# Nanobody binding to a Burkholderiales Cro/CI family transcriptional regulator

Target sequence: MKKSEAINILGGNISAAAKAIGVSYQAVAKWPDPLSPRIVDRVIAAQARMMRSSRRKPTLKEPTHA

Starting nanobody, numbered sequentially along the chain: EVQLVESGGGLVQAGGSLRLSCAASGFTISSHIMGWYRQAPGKQRVVVASIVFGPYTEYSNSVKGRFTISRDNAKNTVYLQMNSLKPEDTAVYYCAKYIYYLRDGRVVVDTYWGQGTQVTVSS

A model of the two together, with the target as the first chain:
Amino acid sequence: MKKSEAINILGGNISAAAKAIGVSYQAVAKWPDPLSPRIVDRVIAAQARMMRSSRRKPTLKEPTHA
Amino acid sequence: EVQLVESGGGLVQAGGSLRLSCAASGFTISSHIMGWYRQAPGKQRVVVASIVFGPYTEYSNSVKGRFTISRDNAKNTVYLQMNSLKPEDTAVYYCAKYIYYLRDGRVVVDTYWGQGTQVTVSS
């Protein structure tokens, strides 16, 4: 997982990402790219919580192609 | 760039089996929710199966017991094993990637899918 993808998932900036997973701004700023397995596990756990709390089913959208 | 490429579709007789593959690139499937959708002629695209973080799977009632979703994280590939196929299973099958993310304190979900693979089940 790329650092930019994880930050985008967690609120779109370093400050929001830090708040979302309960770490300091500096901790997120120091994240490696690509993320270590330990950090990826924390991002996965956050996404799992988002899925459970949202009660929304995935909506269908047209594919985004490069 | 994110890409999802479905393959393994074709023509099969009722009662037969097919295995669909979805090769993913530009992201790691183990960190995402993956799924299969299908669209029958004249119908809306509907979810068939999902594989959630870890081993959790969900199926539509129409395919439970006949279809199995799985993934191979080493190959970055998702599979749909389809057994006991029926003419009603005839559709274009799409691999899907789901993203749950935060925007303005709200959870948003977005879905990506590929071009699809045709499955035709003859009687």

All structures and binding effects here are computed, not measured, and may be mistaken.

## The three CDR loops

Step 1 makes S31G in the binder's CDR1, where serine rests against target Ile44 and hydrogen-bonds through its backbone to target Gln47. The variant shows essentially unchanged predicted binding, so the starting design remains the parent, the best design so far. Gly31 keeps the hydrogen bond but loses the packing, while binder Ile33 picks up target Pro58. The serine side chain probably contributes little.

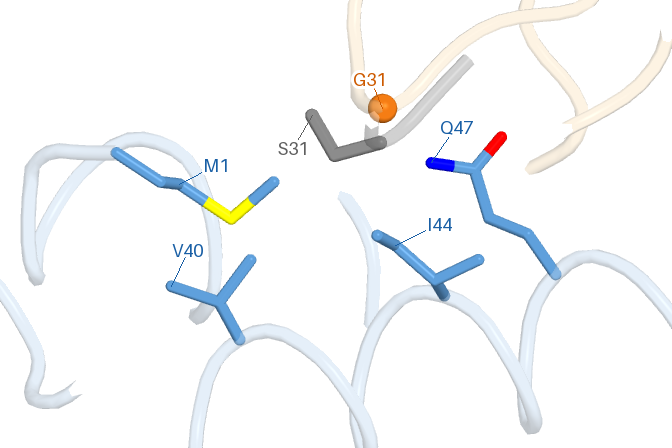
S31G beside target Met1, Val40, Ile44 and Gln47, with the old side chain gray, the new one orange and target residues blue. In every panel, a dashed line is a polar contact in that particular model; the description keeps to bonds found in a majority of the models.

Step 2 combines F53L in CDR2 with L102Y in CDR3. Phe53 lies against target Ile44, Gln47 and Ala48, while Leu102 contacts target Leu10 and Met50 and shares a backbone hydrogen bond with Ile9. Predicted target engagement is reduced relative to the parent, and the pair is dropped. The variant cannot be placed reliably, and this step alone cannot separate the two changes.

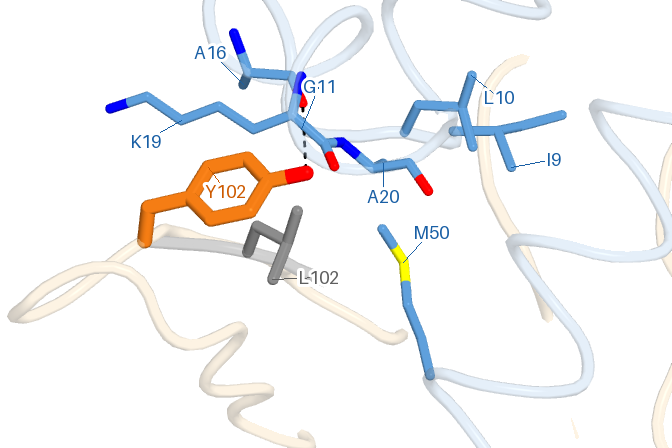
L102Y near target Ile9, Leu10, Ala20 and Met50.

Step 3 makes Y100K and V108I in CDR3. Tyr100 packs against target Met50 and Met51 and forms hydrogen bonds with Gln47 and the Arg56 backbone; Val108 only grazes target Arg56. Predicted binding moves downward, and neither change is kept. The new contacts are uncertain, but a charged lysine may suit the two methionines less well than an aromatic ring.

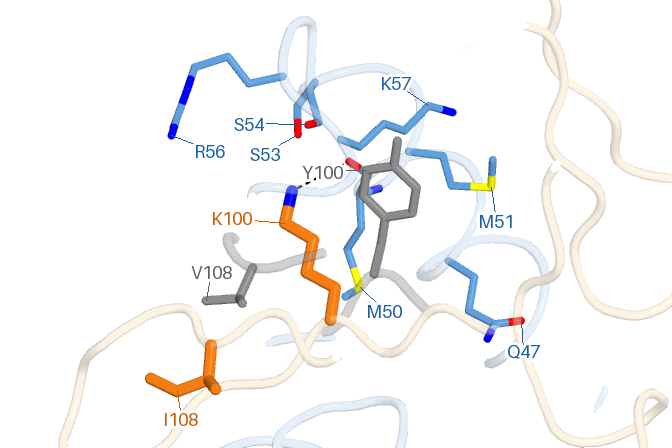
Y100K and V108I with target Gln47, Met50, Met51 and Arg56.

Step 4 makes Y112H at the end of CDR3, where tyrosine leans on target Thr64. This yields a binder expected to grip the target about as firmly as the parent, which stays. His112 finds no lasting contact, the pose shifts, and binder Ser31 leaves target Ile44. The Thr64 contact therefore seems dispensable.

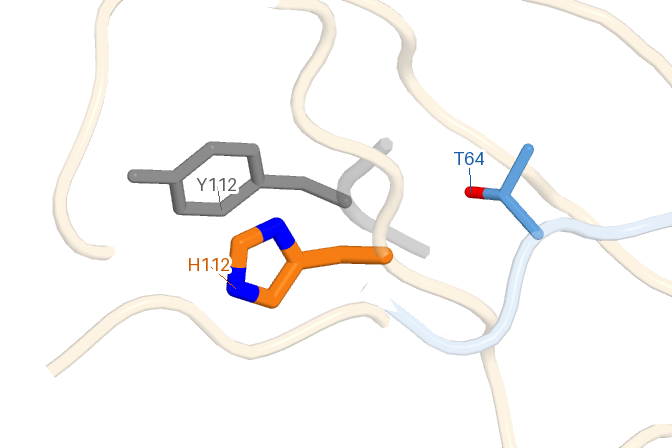
Y112H with target Thr64.

Step 5 makes S30E and I33F in CDR1. Ser30 brushes target Ile44, and Ile33 sits against target Met51. If the binder acquires both, the complex is predicted to be about as stable as before, and the parent stays. There is no dependable model to show how the added charge and bulk are accommodated.

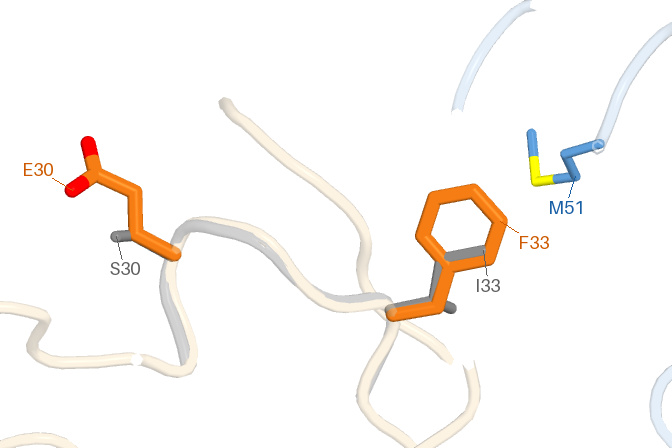
I33F and S30E laid onto the earlier design's pose, with target Met51.

Step 6 makes Y100Q and L102N in CDR3, replacing side chains that together cover target Leu10, Met50 and Met51. The variant shows poorer predicted binding and is set aside. Its placement is uncertain, though polar amides are plausibly a poor match for this hydrophobic surface.

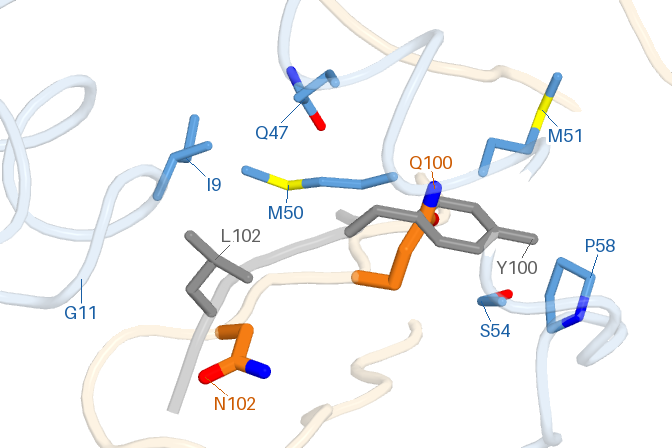
Y100Q and L102N laid onto the earlier design's pose, near target Ile9, Gln47, Met50 and Met51.

## The helical surfaces around target Ile44 and Ile9

Step 7 makes F53L alone, replacing the CDR2 ring that meets target Ile44, Gln47 and Ala48. Predicted engagement improves, and this variant becomes the parent. Leu53 packs against Ile44, and binder Ser31 trades Ile44 for target Met1. Binder Ile33 gains target Gln47, and binder Tyr101 gains target Asn8. The smaller side chain may let the loops settle better against the helices. The result also points to L102Y as the likely liability in step 2.

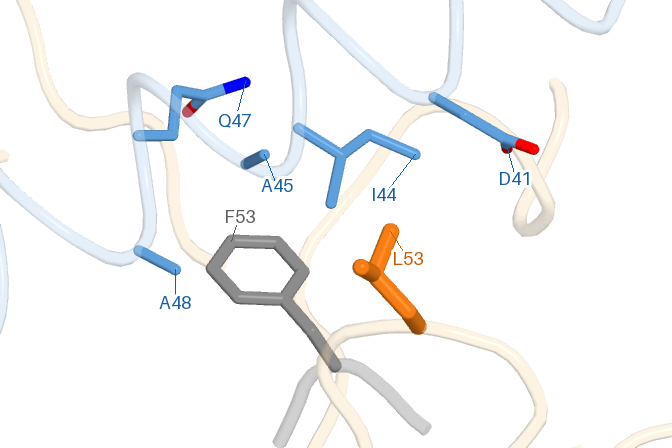
F53L against target Asp41, Ile44, Ala45, Gln47 and Ala48.

Step 8 pairs I33F in CDR1 with E58R in CDR2. Ile33 contacts target Gln47 and Met51, and Glu58 just reaches target Arg52. Predicted binding moves sharply downward, so both are discarded. No reliable pose emerges. Arginine could repel target Arg52, or the ring could crowd the helix, although I33F was tolerated alongside S30E in the starting design.

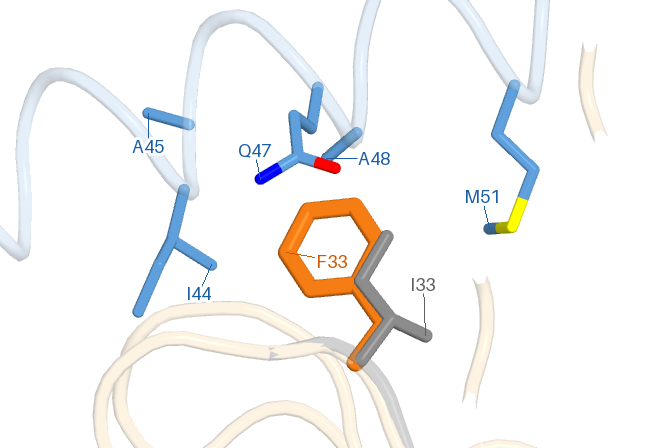
I33F laid onto the earlier design's pose, near target Ile44, Gln47, Ala48 and Met51.

Step 9 makes Y100F and R103S in CDR3. Tyr100 lies across target Gln47, Met50 and Met51, with a backbone hydrogen bond to Gln47. Arg103 rests on target Asn8 and hydrogen-bonds to its side chain and backbone. The pair yields a binder predicted to grip far less firmly, and the parent stays. The new arrangement is unresolved. Serine is probably too short to replace arginine's bonds, but loss of the tyrosine hydroxyl may also matter.

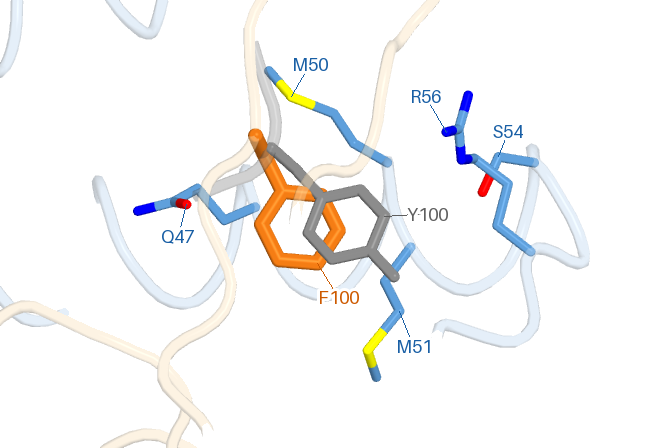
Y100F laid onto the earlier design's pose, with target Gln47, Met50, Met51 and Arg56.

Step 10 combines P55V in CDR2 with Y101M in CDR3. Pro55 has no persistent target contact, while Tyr101 covers target Asn8 and Ile9. With both changes, the complex is expected to be more stable, and the variant becomes the parent. Val55 also lacks a steady partner, and Met101 keeps only Ile9. These contacts do not explain the gain; replacing proline might relax the loop, but neither change is tested alone.

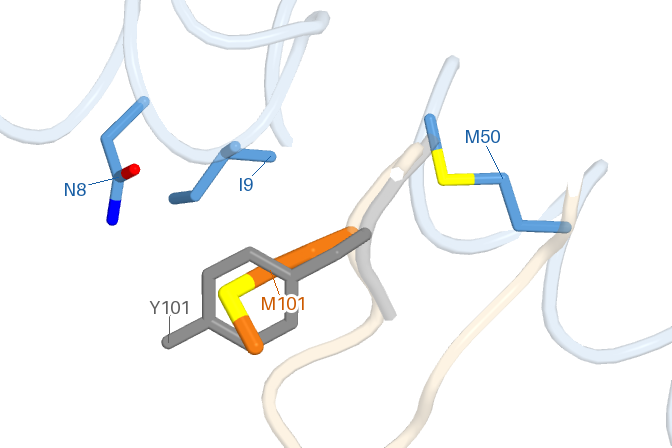
Y101M with target Asn8, Ile9 and Met50.

Step 11 makes L53F in CDR2, where leucine now touches target Asp41 and Ile44. The variant shows poorer predicted binding, so leucine stays. Phe53 reaches target Ile44, Gln47, Ala48 and Met51, but binder Val52 loses Ala48, and binder Tyr100 loses its packing and hydrogen bond with Gln47. The ring seems to gain its contacts at the expense of other residues.

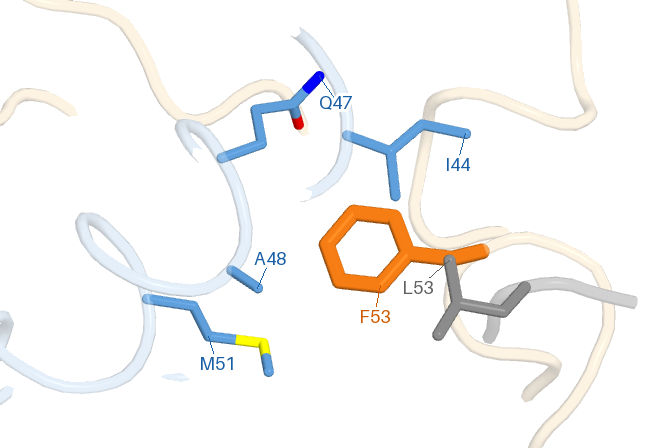
L53F with the old binder laid onto the new pose, beside target Ile44, Gln47, Ala48 and Met51.

Step 12 pairs L53F with V109S in CDR3. Leu53 meets target Asp41 and Ile44, whereas Val109 has no consistent contact in this parent. Predicted engagement is greatly reduced, and neither change is carried forward. The pose is uncertain, but the larger drop than in step 11 suggests that serine adds a cost, perhaps by unsettling CDR3.

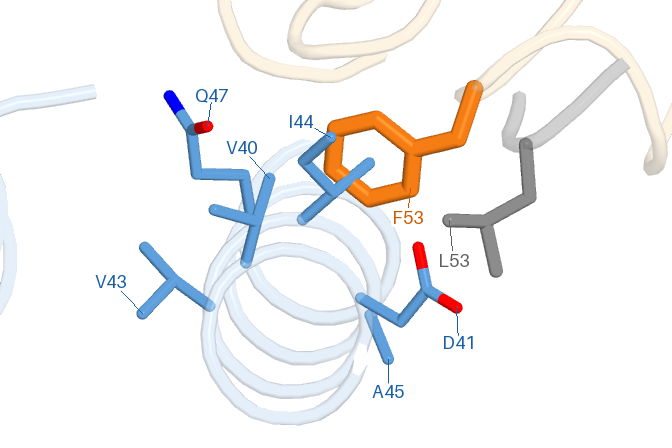
L53F laid onto the earlier design's pose, near target Val40, Asp41, Ile44 and Ala45.

## The helix face from target Asp41 to Arg55

Step 13 makes Y98E and M101Y in CDR3. Tyr98 skims target Gln47, and Met101 rests on target Ile9. Predicted binding moves upward, and both changes enter the parent. Glu98 forms a salt bridge with target Arg55, and the restored Tyr101 again covers target Asn8 and Ile9. The charge pairing, the broader aromatic contact or both could account for the gain.

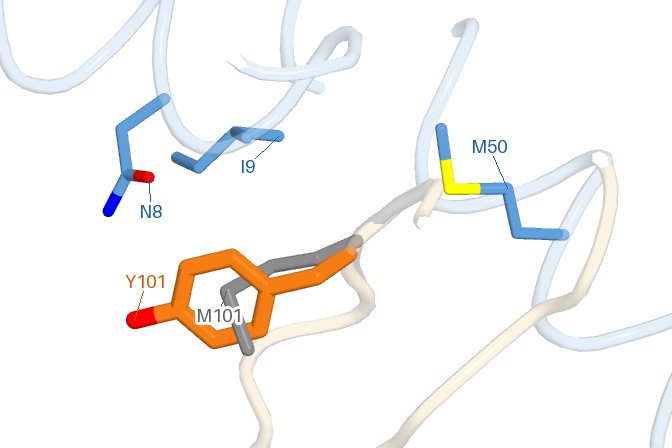
M101Y with target Asn8, Ile9 and Met50.

Step 14 makes V52Y in CDR2, where valine touches target Ala48. This yields a binder predicted to grip more firmly, and it becomes the parent. Tyr52 keeps Ala48, adds target Met51 and hydrogen-bonds to target Arg52; binder Ile33 also gains Ala48. Tyrosine likely suits this spot because its ring covers nonpolar surface while its hydroxyl can reach a polar partner.

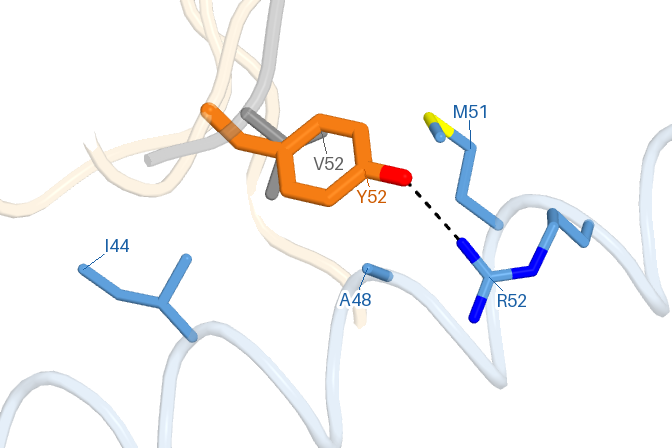
V52Y against target Ile44, Ala48, Met51 and Arg52.

Step 15 applies L53F and V109S to this parent. Leu53 now contacts target Asp41, Ile44 and Ala45, while Val109 still has no regular partner. With this pair, the complex is predicted to be much less stable, and the parent stays. Phe53 loses Ala45, and Ser109 makes no lasting contact. Binder Tyr100 trades packing on target Gln47 for Ser54, while binder Ile33 and Glu58 lose their packing on target Ala48 and Arg52, respectively. Together these suggest a poorer fit along the helix.

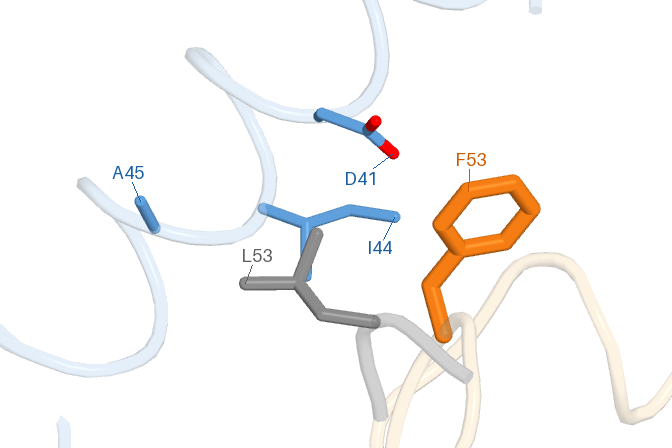
L53F with target Asp41, Ile44 and Ala45.

Step 16 makes L53F alone, replacing the same leucine on target Asp41, Ile44 and Ala45. The variant shows far poorer predicted binding and is not kept, so L53F is enough for a large loss without V109S. Phe53 touches the same residues, and binder Ile33 loses target Ala48. So small a difference hardly explains the drop, though the rigid ring may fit the helix less well.

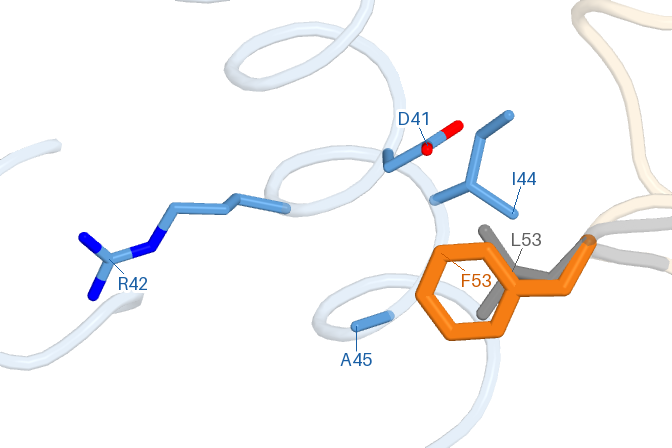
L53F with target Asp41, Arg42, Ile44 and Ala45.

## The whole interface

The best design comes from step 14. It carries V52Y, F53L, P55V and Y98E and is predicted to bind far better than the start, with moderate confidence in the modelled interface.

Final sequence: EVQLVESGGGLVQAGGSLRLSCAASGFTISSHIMGWYRQAPGKQRVVVASIYLGVYTEYSNSVKGRFTISRDNAKNTVYLQMNSLKPEDTAVYYCAKEIYYLRDGRVVVDTYWGQGTQVTVSS

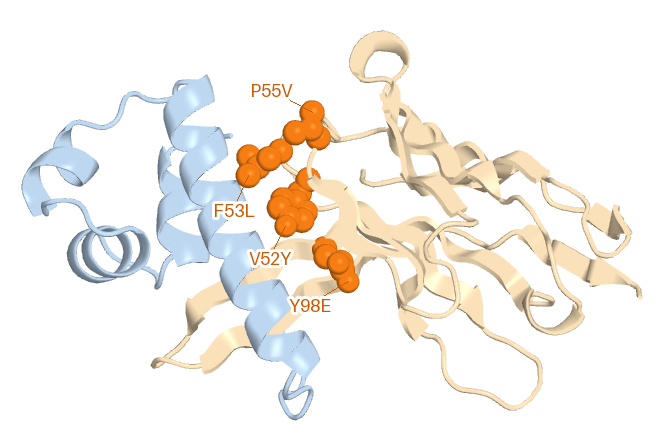
The final complex, with the target pale blue, the binder pale orange and side chains that differ from the start as orange spheres.

The predictions favor a binder that follows the target helix from Asp41 to Arg55. The clearest preferences are leucine at binder position 53, against target Ile44, and tyrosine at 52, spanning target Ala48, Met51 and Arg52. Binder Ile33 adds hydrophobic packing nearby. Acidic residues at 58 and 98 pair with target Arg52 and Arg55, although the evidence for them, as for Val55, comes from paired changes.

In CDR3, the predictions favor keeping Tyr100 over target Met50 and Met51, Leu102 backbone-bonded to target Ile9, and Arg103 hydrogen-bonded to target Asn8. Either tyrosine or methionine at 101 can cover Ile9. They disfavor phenylalanine at 53 and, less certainly, lysine or glutamine at 100, tyrosine or asparagine at 102, a short side chain at 103 and a positive charge at 58.